# Mutating a helical minibinder against PhnN from Ignatzschineria

A lone leucine stands out among the threonines, alanines and glutamates of a helical patch on PhnN, a 1,5-bisphosphokinase of phosphonate metabolism from Ignatzschineria. This patch is the site addressed by a 67-residue minibinder. All structures and binding outcomes here are predictions from modeled complexes, and none is a measurement.

Target sequence: MKRFAYYIMGPSGAGKDSVMAEVSRHFGEQISRPTRYITRKQAVSDAEQHNVLSANTFEEFAEKSCFSLYWEANGFYYGYDKQWLRDLESGKIVLLNGSRSYWEVAKKRHGDQLCPIYLDLSLENQTARLTGRGRESAEEITARISRSAELQHIANHEEIHHLNADQPLESVVKDFIALLLSHSQNQRN

Starting binder: QLTPEEQFRAFIESFDEWRRKVLRVLREQLAGGPPPERRKQIKVVMRLIKARFKEKKDEFAKEAREQ

Initially, the binder's first helix lies against that leucine, Leu123, and the target's Glu124, Thr127 and Thr131. Its second helix follows the target from Ala138 to Glu150. Mutations are always in the binder, and residues numbered above 67 belong to the target. Each round is built on and compared with the working design, the best so far.

## Round 1: L48I

The binder's Leu48, on the second helix, rests on the target's Ala138, Glu139 and Thr142. L48I is predicted to weaken affinity greatly and is dropped. The variant has no reliable binding mode. Isoleucine is equally hydrophobic but branches next to the backbone, so shape probably matters here.

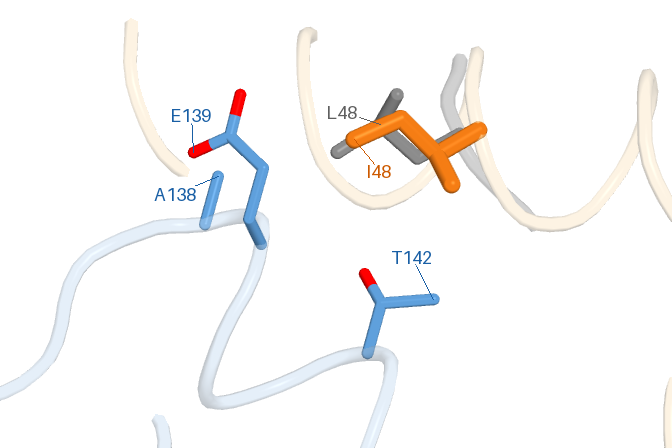
L48I beside the target's Ala138, Glu139 and Thr142, with the old side chain gray, the new one orange and target residues blue. Only one of the repeated predictions is pictured each time, with dashes for its possible hydrogen bonds; only those that persist from model to model count as bonds in the text.

## Round 2: S14Q/V45L

On the first helix, Ser14 makes no lasting target contact; on the second, Val45 touches Ala138 and Ile141. For the binder carrying S14Q/V45L, the modeled association is favored, and this becomes the working design.

Leu45 keeps both partners, while Gln14 remains unengaged. The binder's Ile49 gains Ile145 and Phe15 gains Ala149, Trp18 trades Ile145 for Gln152, and Gln41 and Val44 lose their contacts. The longer leucine may reseat the helices, although neither mutation is tested alone.

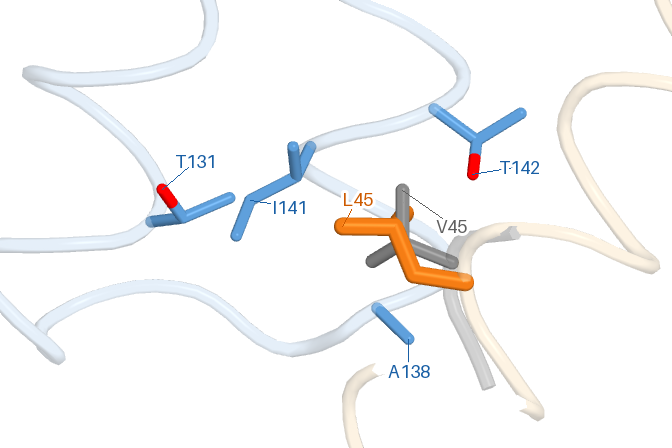
V45L with the target's Thr131, Ala138, Ile141 and Thr142.

## Round 3: R38K/F53E

In the second helix, Arg38 hydrogen-bonds to the backbone of Thr131, and Phe53 covers Ile145, Ser146 and Ala149. The predicted interface after R38K/F53E is far less stable, and the pair is discarded.

Lys38 preserves the hydrogen bond, but Glu53 finds no steady partner and the binder's Ile49 loses Ile145. Replacing a ring with a carboxylate over largely nonpolar surface is the likelier cause.

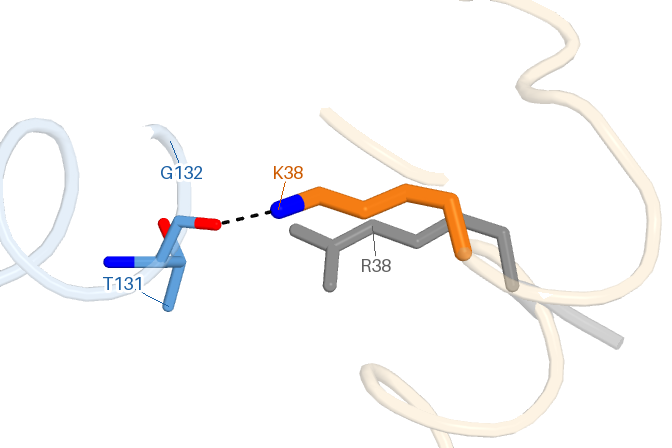
R38K with the target's Thr131 and Gly132.

## Round 4: L45I/L48T

Leu45 contacts Ala138 and Ile141, while Leu48 spans Ala138, Glu139 and Thr142. Predicted binding after L45I/L48T deteriorates, so both leucines stay.

Ile45 exchanges Ile141 for Thr131, Thr48 only grazes Thr142, and Ile49 again loses Ile145. These β-branched side chains seem to cover this stretch less well than leucine.

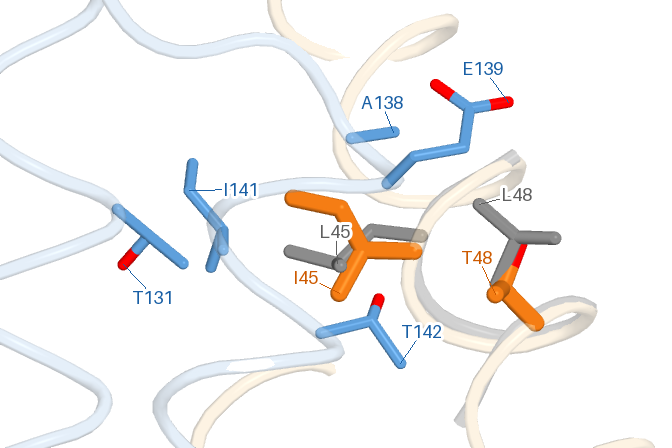
L45I/L48T with the target's Thr131, Ala138, Glu139, Ile141 and Thr142.

## Round 5: F15S/W18F/F53M

Three binder aromatics share Ala149: Phe15, Trp18, which also touches Leu123 and Gln152, and Phe53, which also touches Ile145 and Ser146. Introduced together, F15S/W18F/F53M gives a severely compromised predicted affinity and is not kept.

No dependable pose emerges. Shrinking all three may leave too little packing around the alanine, but their effects cannot be separated.

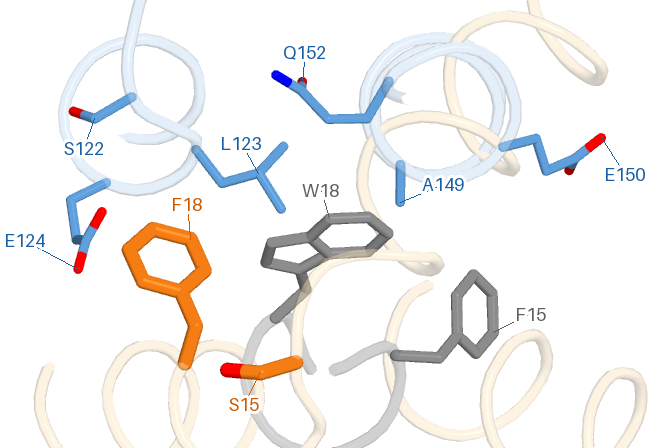
W18F and F15S, laid onto the earlier design's pose, with the target's Ser122, Leu123, Glu124, Ala149, Glu150 and Gln152.

## Round 6: F15L/L26Q

Along the first helix, Phe15 leans on Ala149 and Leu26 on Thr127. With F15L/L26Q, computed binding is sharply down, and the working design stands.

The model cannot place this variant with confidence. A polar amide may be a poor substitute for leucine against the threonine, though F15L could contribute.

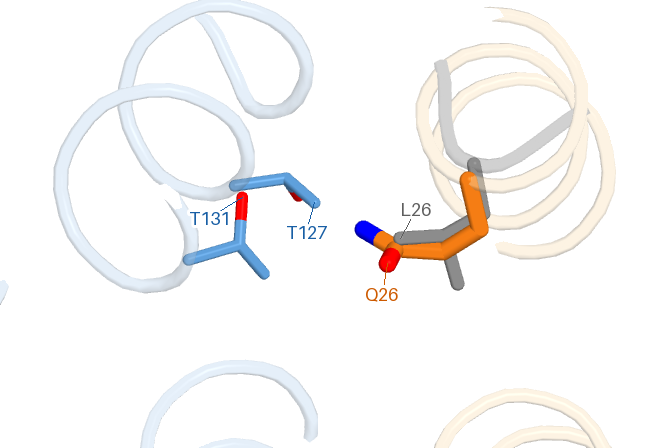
L26Q with the target's Thr127 and Thr131.

## Round 7: W18V/V22Y

Trp18 touches Leu123, Ala149 and Gln152, and Val22, one turn along, touches Ile145. W18V/V22Y leaves predicted affinity about as it is and is not adopted.

Val18 retains only Ala149, whereas Tyr22 contacts Leu123 and Ile145 and hydrogen-bonds to Gln126. The binder's Gln29 loses its bond to Thr131. Moving the bulk one turn appears to balance gains against losses.

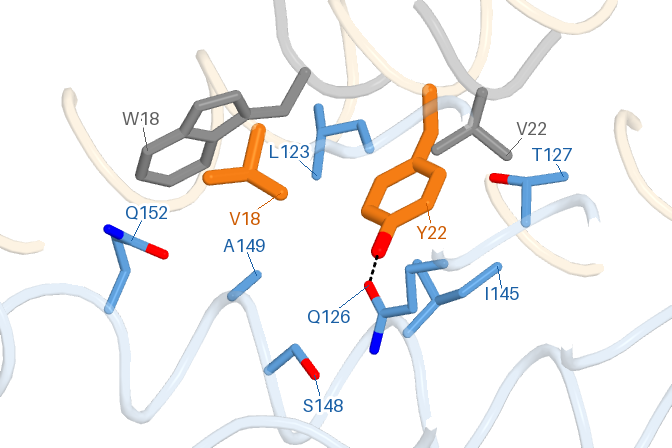
V22Y and W18V with the target's Leu123, Gln126, Thr127, Ile145, Ser148, Ala149 and Gln152.

## Round 8: Q29I/R38Q/F53R

Gln29 and Arg38 both hydrogen-bond to Thr131, and Phe53 lies over Ile145, Ser146 and Ala149. With Q29I/R38Q/F53R, the modeled association is strongly disfavored, and the variant is set aside.

Ile29 and Gln38 merely brush Thr131, Arg53 has no stable contact, and Ile49 leaves Thr142 and Ile145. Lost hydrogen bonds and lost nonpolar packing probably both count.

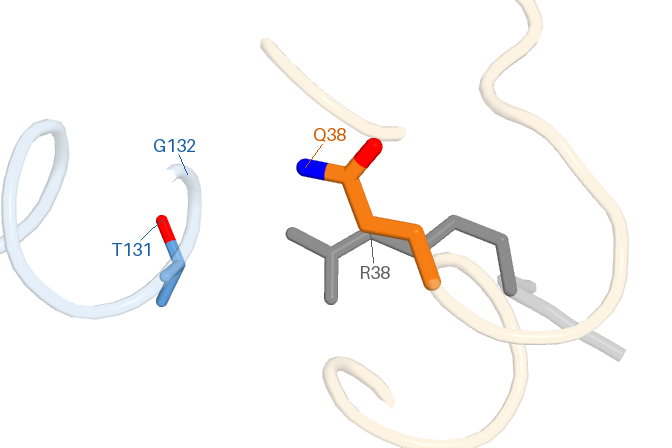
R38Q with the target's Thr131 and Gly132.

## Round 9: L48N/R52S

Leu48 sits on Ala138, Glu139 and Thr142, followed a turn later by Arg52 on Thr142 and Ser146. The modeled interface after L48N/R52S is much less stable, so neither mutation is retained.

Asn48 hardly reaches the leucine's partners. Ser52 hydrogen-bonds to Ser146, which apparently cannot make up for the packing of two longer side chains around Thr142.

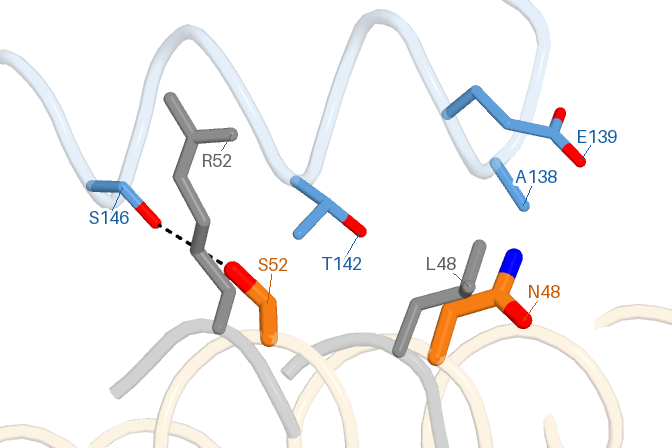
L48N/R52S with the target's Ala138, Glu139, Thr142 and Ser146.

## Round 10: F15M/K56A/F60A

Phe15 contacts Ala149, Lys56 forms a salt bridge with Glu150, and Phe60 skims that same glutamate. Predicted binding after F15M/K56A/F60A remains comparable, and the working design is unchanged.

None of the new side chains holds a target contact, but the binder's Arg52 now pairs with Glu150. This substitute salt bridge may help explain the tolerance.

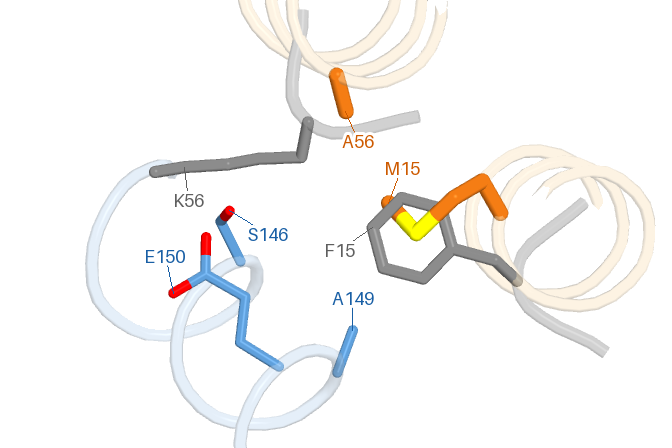
K56A and F15M with the target's Ser146, Ala149 and Glu150.

## Round 11: L26K

The binder's Leu26 lies against Thr127. Introduced alone, L26K gives a badly compromised predicted affinity and is rejected.

No trustworthy pose is found. Together with round 6, this suggests that the position needs a nonpolar side chain, whether to cover the threonine's methyl group or to support the binder's own fold.

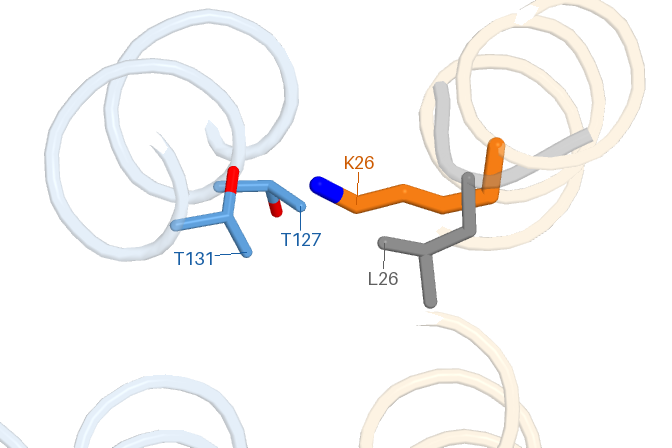
L26K, laid onto the earlier design's pose, with the target's Thr127 and Thr131.

## Round 12: Q29W/L45T/R52S

Gln29 hydrogen-bonds to Thr131, Leu45 meets Ala138 and Ile141, and Arg52 meets Thr142 and Ser146. For Q29W/L45T/R52S, computed binding is down, and the variant is dropped.

Trp29 replaces the hydrogen bond with packing on Thr131 and Gly132. Thr45 keeps both partners, and Ser52 bonds to Ser146 but gives up Thr142. With several contacts gained elsewhere, the interface offers no clear explanation for the decline.

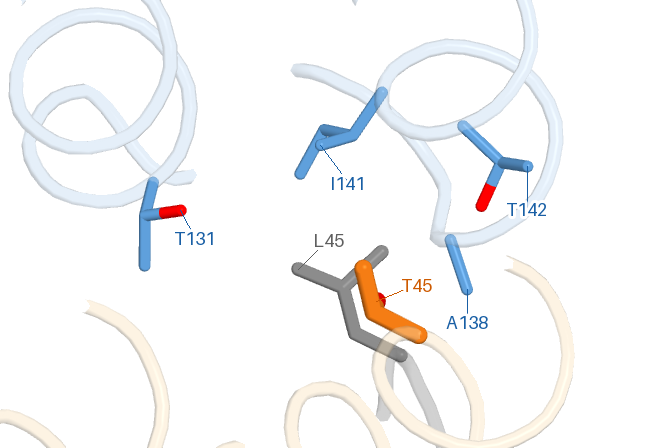
L45T with the target's Thr131, Ala138, Ile141 and Thr142.

## Round 13: Q29N/R38N/L48N

Gln29 and Arg38 supply hydrogen bonds to Thr131, while Leu48 covers Ala138, Glu139 and Thr142. Q29N/R38N/L48N is expected to weaken affinity substantially and is not carried forward.

Asn29 scarcely touches Thr131, Asn38 disengages, and Asn48 keeps only Thr142. Asparagine can donate hydrogen bonds, but it seems too short to make them from positions 29 and 38.

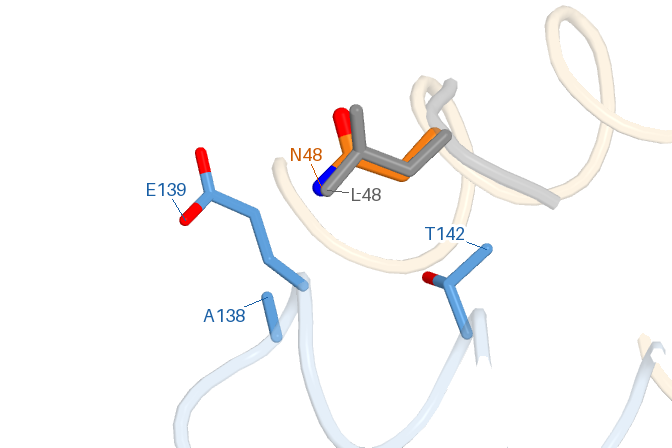
L48N with the target's Ala138, Glu139 and Thr142.

## Round 14: W18Q

The binder's Trp18 spreads across Leu123, Ala149 and Gln152. For the binder carrying W18Q, the predicted association is favored, and it becomes the working design.

Gln18 keeps Leu123 and Ala149 and releases Gln152, while the binder's Phe15 gains Glu150. The ring is evidently dispensable in the model. A slimmer, flexible side chain may let the helix settle better, though the contacts alone do not establish this.

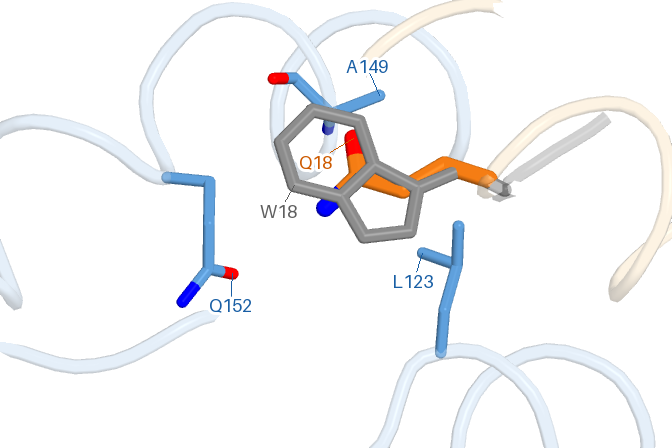
W18Q with the target's Leu123, Ala149 and Gln152.

## Round 15: Q18I/L45A

Gln18 rests on Leu123 and Ala149, and Leu45 on Ala138 and Ile141. After Q18I/L45A, the computed interface is far less stable, and both mutations are discarded.

The complex has no well-defined arrangement. Alanine probably leaves a gap at position 45. The similarly branched valine was tolerated at position 18, but only alongside Tyr22, so Q18I may share the blame.

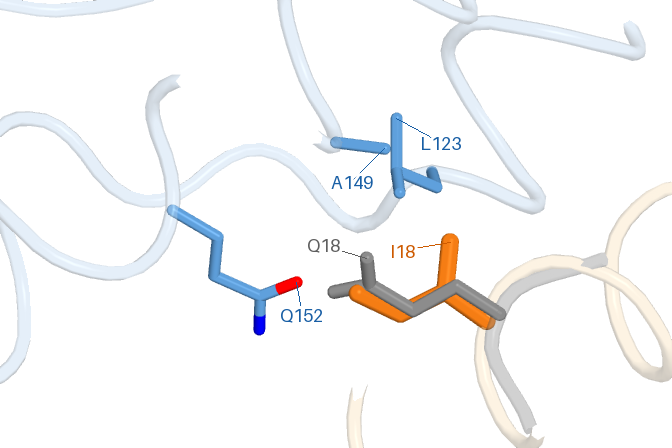
Q18I with the target's Leu123, Ala149 and Gln152.

## Round 16: F15Y/K21A/K56M

Phe15 touches Ala149 and Glu150, Lys21 lies against Glu124, and Lys56 against Glu150. Predicted binding after F15Y/K21A/K56M improves, and all three enter the working design.

Tyr15 keeps Ala149, Ala21 still touches Glu124, and Met56 packs against Ser146 and Glu150. The binder's Arg52 gains a salt bridge to Glu150, although its Glu59 now sits near that like charge. Methionine packing combined with the arginine's charge pairing may account for the gain, but no mutation is isolated.

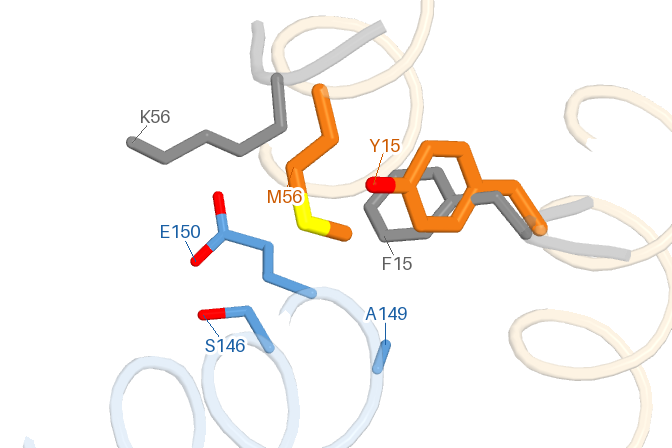
K56M and F15Y with the target's Ser146, Ala149 and Glu150.

## Round 17: V25D/L45Y/F53Y

In the first helix, Val25 contacts Glu124, Thr127 and Ala128. In the second, Leu45 contacts Ala138, Ile141 and Thr142, and Phe53 contacts Ala149. With V25D/L45Y/F53Y, modeled binding is steeply down, and the variant is not kept.

No convincing pose results. Aspartate could repel Glu124, and either tyrosine could crowd its surroundings.

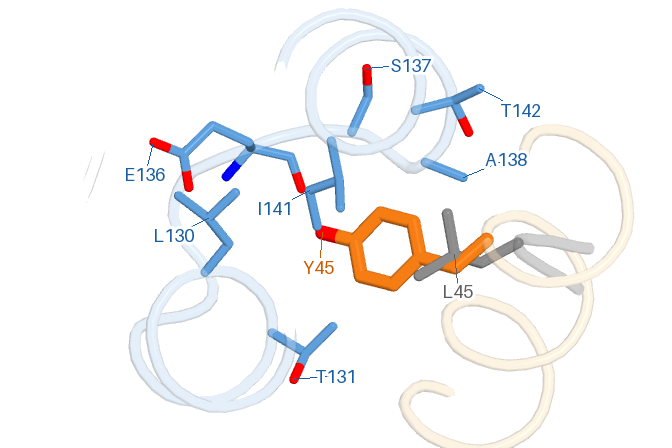
L45Y, laid onto the earlier design's pose, with the target's Leu130, Thr131, Glu136, Ser137, Ala138, Ile141 and Thr142.

## The best design and what the target favors

The best design comes from round 16 and carries S14Q/F15Y/W18Q/K21A/V45L/K56M. It has a confidently modeled interface and is predicted to bind far better than the starting binder.

Final binder: QLTPEEQFRAFIEQYDEQRRAVLRVLREQLAGGPPPERRKQIKVLMRLIKARFKEMKDEFAKEAREQ

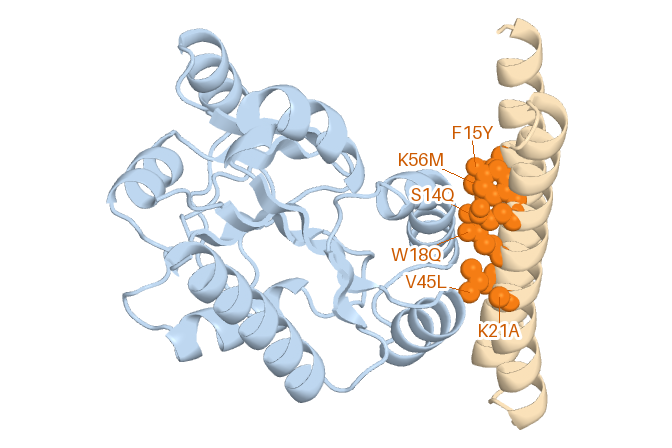
The final complex, with the target pale blue, the binder pale orange and side chains that differ from the start as orange spheres.

The predictions favor nonpolar side chains of the appropriate shape along the target's helices. On the binder, these are Leu26 against Thr127, and Leu45 and Leu48 over the stretch from Ala138 to Thr142, supported by Val22, Val25, Ile49 and Phe53. Single mutations make the case for Leu26 and Leu48; the evidence for Leu45 and Phe53 comes from combinations.

At the edges, the models favor long polar side chains: Gln29 and Arg38 hydrogen-bonding to Thr131, and Arg24 and Arg52 pairing with Glu124 and Glu150. Glutamine is preferred to tryptophan at position 18, while positions 15, 21 and 56 accept changes, with no need for lysine at the latter two.

The predictions argue against polar or charged replacements at positions 26, 48 and 53, β-branching at 48, and shortening the side chains that reach Thr131. Even the chemically conservative change from leucine to isoleucine can carry a large predicted cost on this surface.